Engineer: A lysine on one of the target's helices faces a cluster of aspartates in the antibody's light chain. The target is a Coat F domain-containing protein from Thermoanaerobacteraceae, possibly just one domain of it, and the binder is an antibody Fv.

Target sequence: MMVQIAISEMEKLQLRHHLGIEQVRAKKLAGYAEQVRDPALKNLLNQMNQVSQQHIGTLQSLLGQAGIPQSPATHF

Starting design: VH: QVQLKESGPGLVAPSQSLSITCTVSGFSITFRPINWVRQPPEKGLEWLGMIQNERYIYYNSALKSRLSITKDNSKSQVFLKMNSLQTDDTARYYCAMDNGYLGMKYWGQGTLVTVSA VL: NIMMTQSPSSLAVSAGEKVTMSCKSSQSLLDDYDDDLLLAWYQQKPGQSPKLLIYWASNRASGVPDRFTGSGSGTDFTLTINSVQTEDLAVYYCHQDKGPPTFGGGTKLEIK

Co-folded model of the target and the binder:
């Protein structure tokens, strides 16, 4: 049995908003890592990007469990 | 450091299925989108699909009915399956790892698949 | 889907010359959440895999020579090579990931 989470319209908006914020964060971290020369800082930025990608996946799962039509997580 | 390598069948008869494995080393694929792209001989690049995680897999809409993309994070492998091959599916098939929404920075060398009777 | 149109389909220049090629999208590539343009350029040399040159329309990927510059806004994008080298022989593809990813048809650059 598939479980759907009942959430308010305001909560749906907040989940979509946070997904957008997290996607921008992941994008910017990847951009910074691409330009930074220091290997330790580059590695840290890539690690932070990985955490941000995990948050994106979690937010997408919550939206799916709430029955919200899926849009691609990567802006398509 | 990051390396992707495709492994496929080479020659396939029409109407059969294609299975290609992308093996990634030097980076974890757990939270990274992996794309499949193909290129017919002397032609341009065609995006086939992407897997972000097991719940979010996206396919080229024209090919969706024939495609399946899966992954095994513990083996660092991504799998492409395409059914009902025709001669115009002859192409070099690439896997590529997205660099955090910047585009595909890391590409395999590609594997040539020829569909011929 | 967002259509990507590249022009010219091919061109030939002498080493040292300036090259400009165009990419046009059927929709704006502006990110919904900030000012980034979700347009990339790839270089594919004969017998090689594509290589990311430019991301967000104008940012060079690491290791890409300064002679490669990207520009544009909205739906109109340009890749410029200021002083073409013989190793720049390649097909150049634009690519968008605002929607489901699509590539342009490519611009083949030949060196006379």
């Amino acid at each position: 049995m598939m479980v759907q989470i009942a959430i308010s319209e305001m909560e749906k908006l907040q989940l979509r908003h946070h997904l957008g914020i997290e996607q921008v964060r992941a994008k910017k971290l990847a951009g910074y890592a691409e330009q930074v020369r220091d290997p330790a800082l580059k590695n840290l930025l890539n690690q932070m990007n990985q955490v941000s990608q995990q948050h994106i996946g979690t937010l997408q799962s919550l939206l799916g469990q709430a029955g919200i039509p899926q849009s691609p997580a990567t802006h398509f | 450091q990051v390396q992707l390598k495709e492994s496929g069948p080479g020659l396939v008869a029409p109407s059969q299925s294609l299975s290609i494995t992308c093996t990634v080393s030097g980076f974890s694929i757990t939270f990274r989108p992996i794309n499949w792209v193909r290129q017919p001989p002397e032609k341009g690049l065609e995006w086939l699909g992407m897997i972000q995680n097991e719940r979010y897999i996206y396919y080229n809409s024209a090919l969706k009915s024939r495609l399946s993309i899966t992954k095994d994070n513990s083996k660092s492998q991504v799998f492409l399956k395409m059914n009902s091959l025709q001669t115009d599916d002859t192409a070099r098939y690439y896997c590529a790892m997205d660099n955090g929404y910047l585009g595909m920075k890391y590409w395999g060398q590609g594997t040539l698949v020829t569909v011929s009777a | 889907n967002i259509m990507m149109t590249q022009s010219p389909s091919s061109l030939a220049v002498s080493a040292g010359e300036k090259v400009t090629m165009s990419c046009k999208s059927s929709q704006s590539l502006l990110d919904d959440y900030d000012d980034d343009l979700l347009l990339a350029w790839y270089q594919q040399k004969p017998g090689q895999s594509p290589k990311l040159l430019i991301y967000w329309a104008s940012n060079r990927a690491s290791g890409v020579p300064d002679r490669f510059t990207g520009s544009g806004s909205g739906t109109d994008f340009t890749l410029t090579i200021n002083s073409v080298q013989t190793e720049d022989l390649a097909v150049y593809y634009c690519h968008q990931d605002k929607g489901p990813p699509t590539f342009g048809g490519g611009t083949k650059l030949e060196i006379k």

What surrounds that lysine?

Analyst: It is Lys27, on a helical stretch with Lys28 and Glu34. Another helical stretch presents Gln50, Gln53, Gln54 and Gln60, and a loop runs from Gln70 to Phe76. All structures and changes in binding here come from computation, not measurement. Numbering is sequential along each chain; binder residues are marked heavy or light, and the rest are the target's.

Engineer: What happens with heavy Phe31 to Asp and heavy Gln52 to Arg together?

Analyst: This variant is expected to be a much stronger binder and becomes the running best. In CDR-H2, heavy Gln52 only grazes the target, whereas arginine hydrogen-bonds to Gln53 and Gln60 and lies against Ile56. In CDR-H1, heavy Asp31 keeps the phenylalanine's contact with Gln54 but not Gln53. A long hydrogen-bond donor plausibly suits these glutamines, though neither mutation can be credited alone.

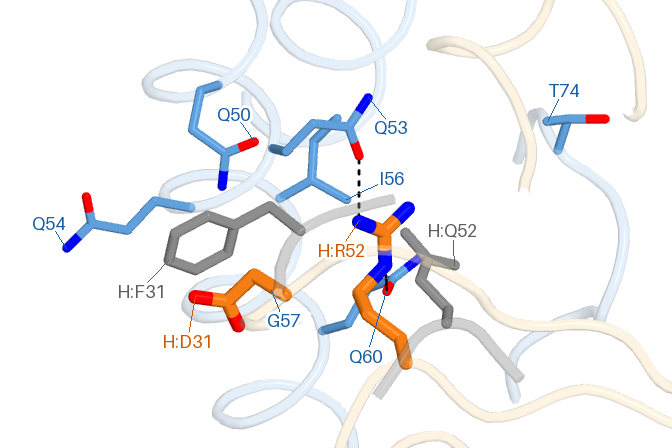
Heavy Gln52 to Arg and heavy Phe31 to Asp near Gln53, Gln54 and Gln60, with old side chains gray, new ones orange and target residues blue. Here and below, any dashes link polar atoms that lie close in one sampled model; some don't hold up in repeat predictions, and the text doesn't count them.

Engineer: How about heavy Asp98 to Tyr with light Pro100 to Ser?

Analyst: A much weaker binder is expected. Heavy Asp98 in CDR-H3 has no stable contact, and tyrosine there reaches His75 and Phe76. But serine in CDR-L3 gives up most of the proline's contact with Pro72. Either mutation might disturb its loop's shape, and the added aromatic contacts do not rescue the pair.

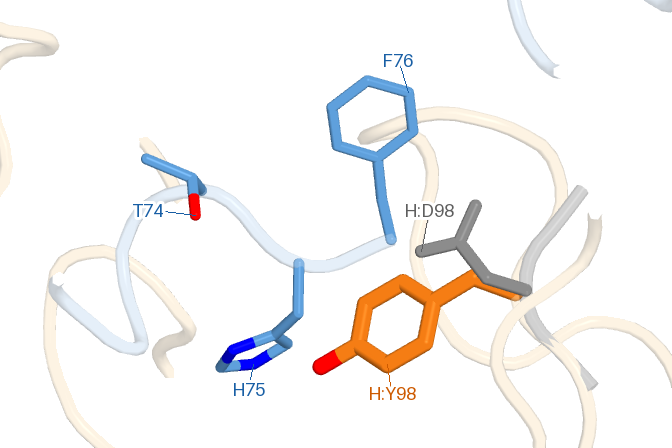
Heavy Asp98 to Tyr near Thr74, His75 and Phe76.

Engineer: And light Ala61 to Arg, in CDR-L2?

Analyst: Predicted binding is about the same, so alanine stays. Both side chains only brush Glu34, and neighbouring light Ser62 loses its packing there. Being near an opposite charge does not guarantee a salt bridge, and none forms.

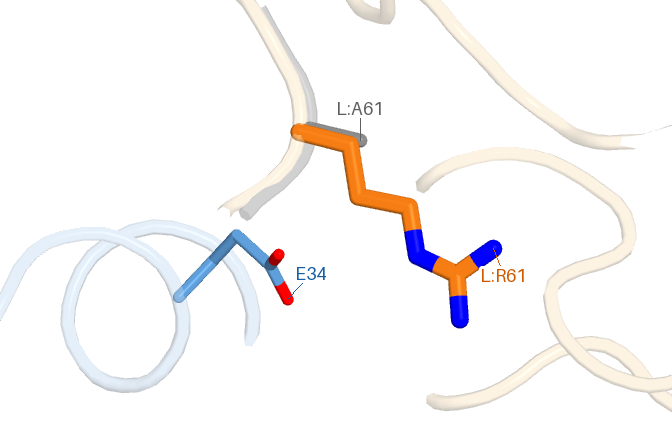
Light Ala61 to Arg beside Glu34.

Engineer: What does heavy Arg55 to Met do?

Analyst: It is expected to give a stronger binder, and it joins the running best. The CDR-H2 arginine touches Met2, Ser61 and Gln65 with no salt bridge. Methionine leaves Met2 and lies along Ser61, Gly64 and Gln65, while heavy Asp31 gains contact with Gln53. Glycine leaves the helix surface open, which probably suits a flexible, uncharged side chain.

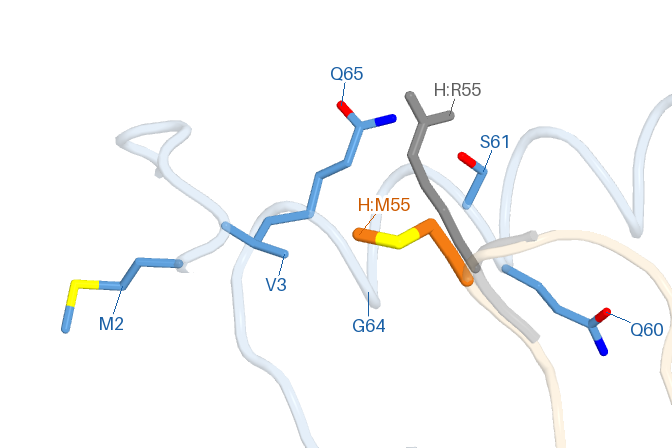
Heavy Arg55 to Met near Met2, Ser61, Gly64 and Gln65.

Engineer: What about its neighbour, heavy Tyr56 to Asp?

Analyst: That variant is expected to be a much weaker binder. Tyrosine spans Gln60 on the helix and Gln70 in the loop. Aspartate hydrogen-bonds to Gln60 but no longer reaches Gln70, and heavy Tyr58 loses its bond to the Gln70 backbone. A short polar group seems a poor substitute for the broad ring.

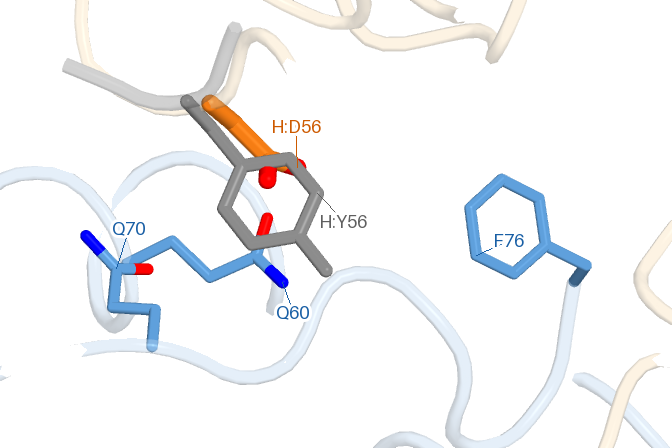
Heavy Tyr56 to Asp near Gln60 and Gln70.

Engineer: Suppose it is heavy Tyr56 to Leu, along with heavy Asp31 to Asn?

Analyst: The pair is expected to make a weaker binder. Leucine still touches Gln60 and Gln70, and asparagine hydrogen-bonds to Gln54 and touches Gly57, though no longer Gln53. However, heavy Asn53 and heavy Tyr58 lose their bonds to the backbones of Gly57 and Gln70. The ring may help position its neighbours, but the two mutations cannot be separated.

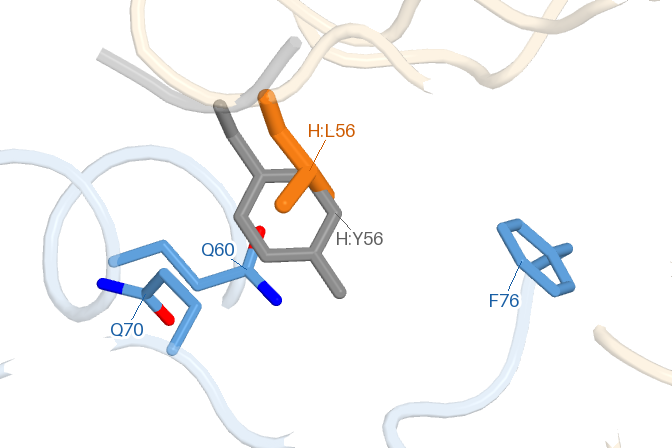
Heavy Tyr56 to Leu near Gln60 and Gln70.

Engineer: How do light Leu38 to Tyr and light Arg60 to Ser fare?

Analyst: Expected binding is essentially unchanged, and neither is kept. Tyrosine in CDR-L1 retains the leucine's contact with His75, adds Thr74 and hydrogen-bonds to Lys27. Meanwhile, the salt bridges from light Asp31 to Lys27 and light Asp34 to Lys28 disappear, so gains and losses may cancel. Light position 60 bonds to Gln35 through its backbone, which serine does too.

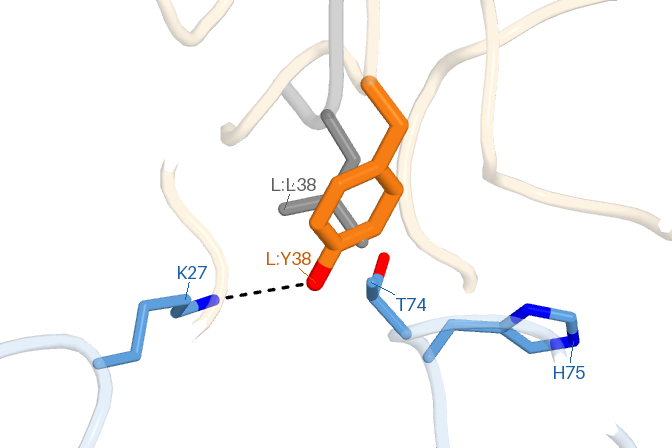
Light Leu38 to Tyr near Lys27, Thr74 and His75.

Engineer: And heavy Tyr58 to Arg?

Analyst: It is expected to be a comparable binder, so tyrosine remains. Arginine keeps this CDR-H2 position's contact with Phe76 but drops the hydrogen bond to the Gln70 backbone. That bond therefore seems dispensable, and its loss alone is unlikely to explain the results at heavy position 56.

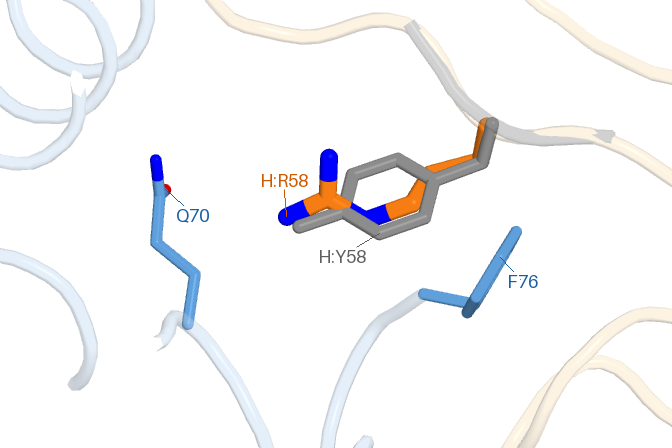
Heavy Tyr58 to Arg near Gln70 and Phe76.

Engineer: What comes of light Tyr55 to Arg with light Trp56 to Asn?

Analyst: The expectation is a much weaker binder. The framework tyrosine rests on Glu34 and hydrogen-bonds to Gln35; arginine trades that for a salt bridge with Glu34. The CDR-L2 tryptophan covers Lys27, Lys28 and Gly31, while asparagine makes no lasting contact. Heavy Tyr101 also loses Gln23, Ala26 and Ile56. The new charge pair apparently cannot make up for the lost packing.

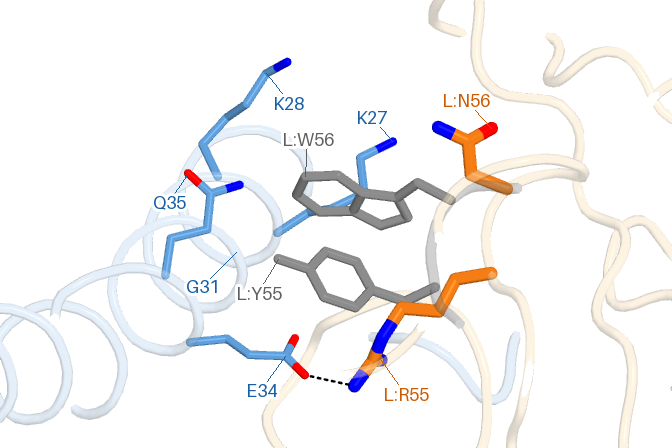
Light Tyr55 to Arg and light Trp56 to Asn near Lys27, Lys28, Gly31, Glu34 and Gln35.

Engineer: What about heavy Tyr101 to Trp, in CDR-H3?

Analyst: No real change in binding is expected, and it is not adopted. Both rings sit among Gln23, Ala26, Lys27 and Ile56. Tryptophan exchanges the His75 contact for hydrogen bonds to Thr74, while heavy Asn99 loses its bond to Glu34. The pocket seems to accept either large aromatic.

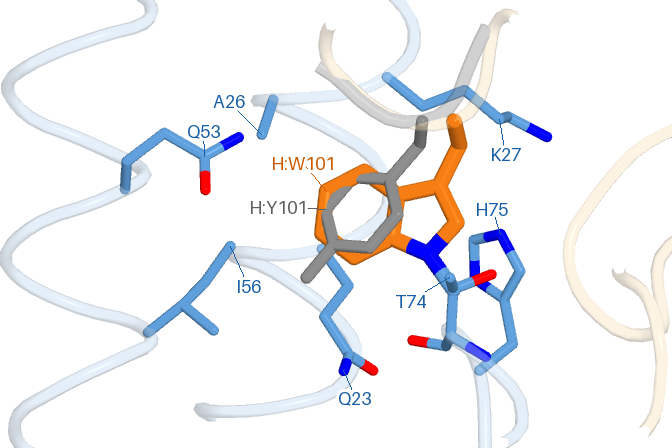
Heavy Tyr101 to Trp among Gln23, Ala26, Lys27, Ile56 and Thr74.

Engineer: And heavy Met55 to Val?

Analyst: Valine is expected to make a weaker binder. It touches only Gln60, abandoning Ser61, Gly64 and Gln65, and heavy Asn53 loses its bond to Gly57. Being nonpolar is evidently not enough; methionine's reach probably matters too.

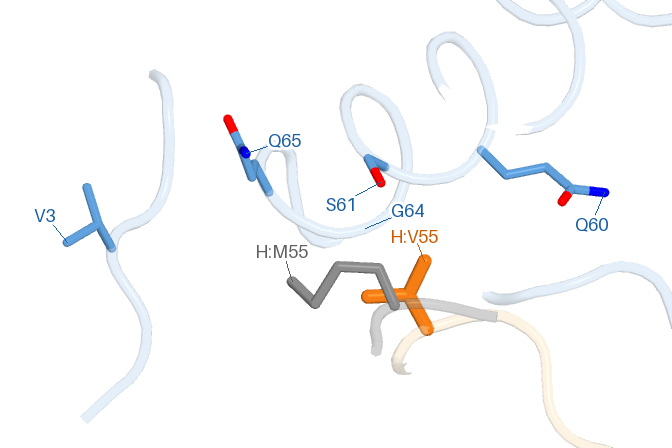
Heavy Met55 to Val near Gln60, Ser61, Gly64 and Gln65.

Engineer: How does heavy Asn53 to Tyr turn out?

Analyst: Here a weaker binder is expected. The CDR-H2 asparagine hydrogen-bonds to the Gly57 backbone, whereas tyrosine leans on Gln54. Heavy Asp31 shifts from Gln53 and Gln54 to Gln50, and heavy Arg32 loses its bond to Gln50. The ring may be too bulky this close to the helix.

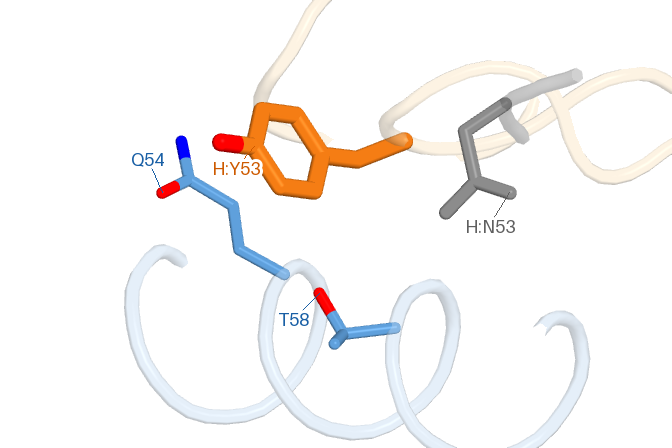
Heavy Asn53 to Tyr near Gln54 and Thr58, with the old binder laid onto the new pose.

Engineer: What about heavy Arg52 to Asn together with light Pro101 to Leu?

Analyst: This variant is expected to be a far weaker binder. Asparagine keeps the hydrogen bond to Gln60 but loses Gln53 and Ile56, and heavy Arg32 lets go of Gln50 and Gln53. In CDR-L3, leucine loses the proline's contact with Phe76. That fits a need for length at heavy position 52, though the proline's removal may contribute.

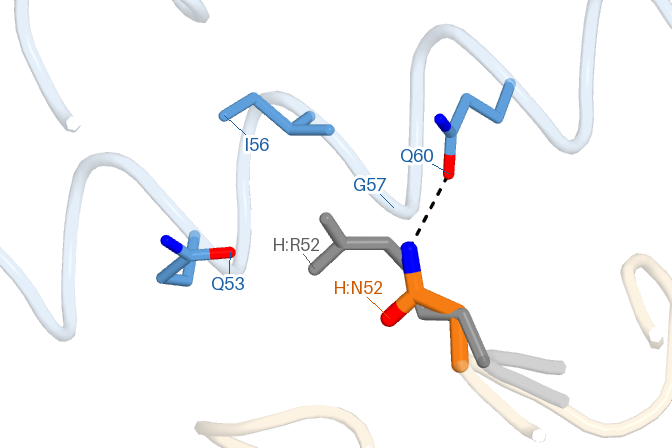
Heavy Arg52 to Asn near Gln53, Ile56 and Gln60.

Engineer: And light Trp56 to Thr by itself?

Analyst: It is expected to be a much weaker binder, although the model cannot place this variant reliably, so its contacts are unknown. Presumably threonine is too small to replace a flat ring lying over Gly31 and the stems of Lys27 and Lys28. This time the tryptophan's loss is the only change.

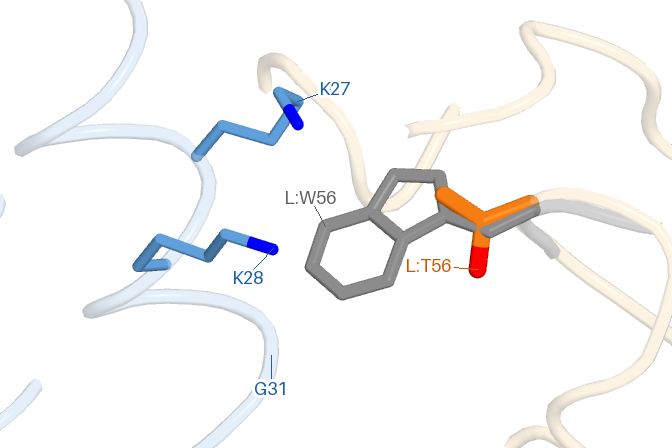
Light Trp56 to Thr near Lys27, Lys28 and Gly31, with the variant laid onto the earlier design's pose.

Engineer: What happens with light Tyr33 to Arg?

Analyst: A stronger binder is expected, and this becomes the running best. The CDR-L1 tyrosine touches Gly20, Val24 and Thr74. Arginine keeps Val24, reaches His75 and hydrogen-bonds to Gln23, while light Asp34 takes over packing against Lys28 from light Trp56. Arginine probably suits this spot because it has both a nonpolar stem and a hydrogen-bonding tip.

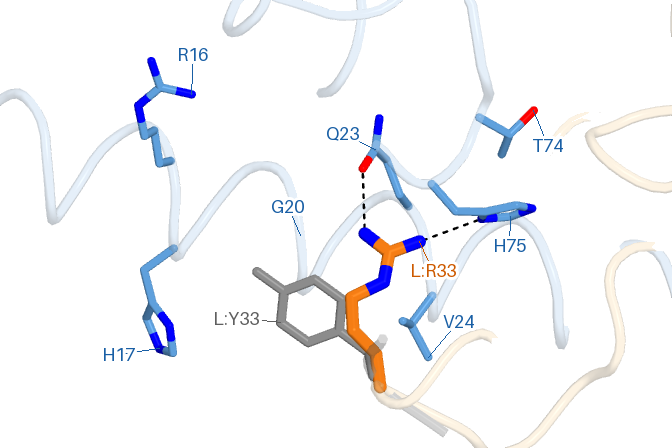
Light Tyr33 to Arg near Gly20, Gln23, Val24, Thr74 and His75.

Engineer: How about heavy Gly100 to Ala with light Ser62 to Thr?

Analyst: The variant is expected to be neither a stronger nor a weaker binder, so both are left out. Alanine in CDR-H3 touches Ala26 but loses the glycine's backbone bond to Asn49, and heavy Arg32 loses its bond there too. Threonine in CDR-L2 keeps the serine's backbone bond to Glu34 and adds side-chain bonding. These changes may offset each other.

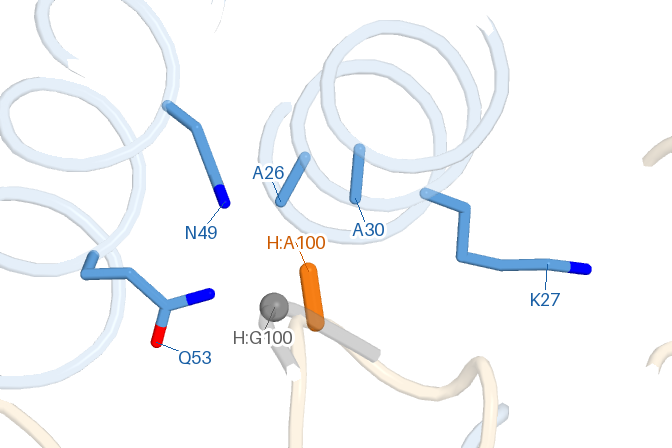
Heavy Gly100 to Ala near Ala26 and Asn49.

Engineer: And heavy Leu102 to Ile?

Analyst: Predicted binding holds level, and leucine stays. Isoleucine in CDR-H3 still meets Ala30 and Glu34 but leaves Gly31, which light Tyr55 now contacts. Either branched nonpolar side chain seems to fit.

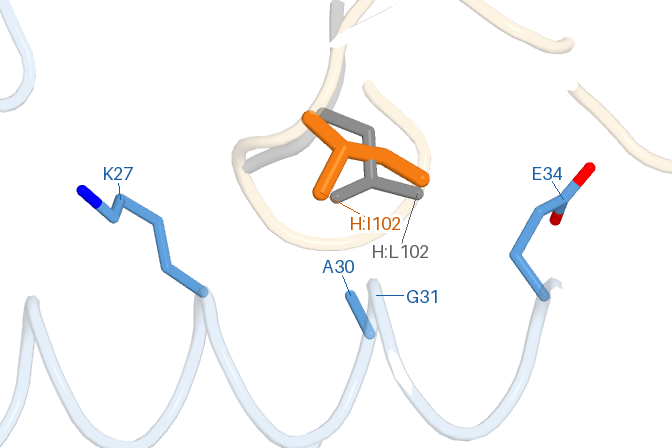
Heavy Leu102 to Ile near Ala30, Gly31 and Glu34.

Engineer: What do heavy Tyr56 to Asn and light Lys98 to Ser give?

Analyst: Together they are expected to give a much weaker binder. In the running best, the tyrosine touches Gln60, Gln70 and Ser71 and hydrogen-bonds to the Ser71 backbone. Asparagine bonds only to Gln60. Light position 98, in CDR-L3, hardly meets the target with either residue, though light Asp31 loses its salt bridge with Lys27. The aspartate result makes the missing ring the likelier cause, without proving it.

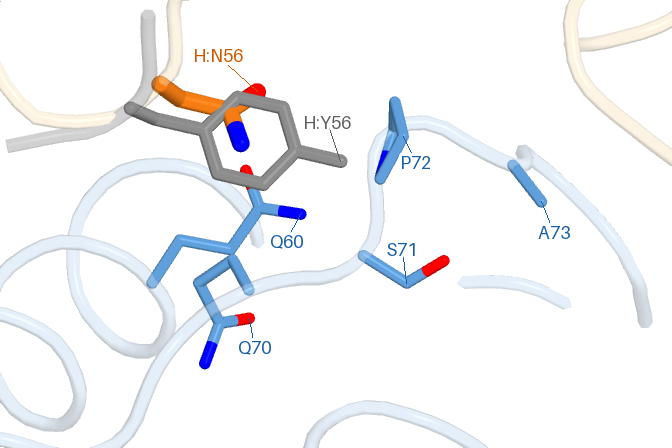
Heavy Tyr56 to Asn near Gln60, Gln70 and Ser71.

Engineer: Which design comes out best overall?

Analyst: The one carrying heavy Phe31 to Asp, heavy Gln52 to Arg, heavy Arg55 to Met and light Tyr33 to Arg. It is expected to be a much stronger binder than the start, and its interface is modelled with confidence.

Final design: VH: QVQLKESGPGLVAPSQSLSITCTVSGFSITDRPINWVRQPPEKGLEWLGMIRNEMYIYYNSALKSRLSITKDNSKSQVFLKMNSLQTDDTARYYCAMDNGYLGMKYWGQGTLVTVSA VL: NIMMTQSPSSLAVSAGEKVTMSCKSSQSLLDDRDDDLLLAWYQQKPGQSPKLLIYWASNRASGVPDRFTGSGSGTDFTLTINSVQTEDLAVYYCHQDKGPPTFGGGTKLEIK

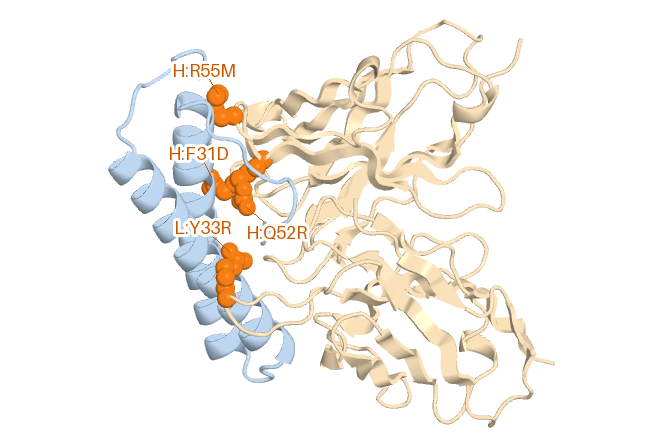
The whole final complex, with the target pale blue, the binder pale orange and side chains that differ from the start as orange spheres.

Engineer: So what does this target want from a binder?

Analyst: The predictions favor large aromatics at light Trp56, over Lys27 and Gly31, and heavy Tyr56, between Gln60 and the loop. They favor long hydrogen-bond donors facing glutamines: light Arg33 at Gln23, and heavy Arg52, introduced with heavy Asp31, at Gln53 and Gln60. Heavy position 55 does best with long, uncharged methionine, and heavy position 53 with compact asparagine.

Heavy position 101 accepts tyrosine or tryptophan, and heavy position 102 leucine or isoleucine. Light Asp31, Asp34 and Asp36 complement Lys27 and Lys28, and heavy Lys105 complements Glu34, although no variant changes them directly.

The predictions argue against shrinking light Trp56 or heavy Tyr56, shortening heavy Met55 or enlarging heavy Asn53. They also suggest caution with the CDR-L3 prolines, replaced only in pairs of mutations that fare badly. A new hydrogen bond or salt bridge is generally not favored when it costs broad packing.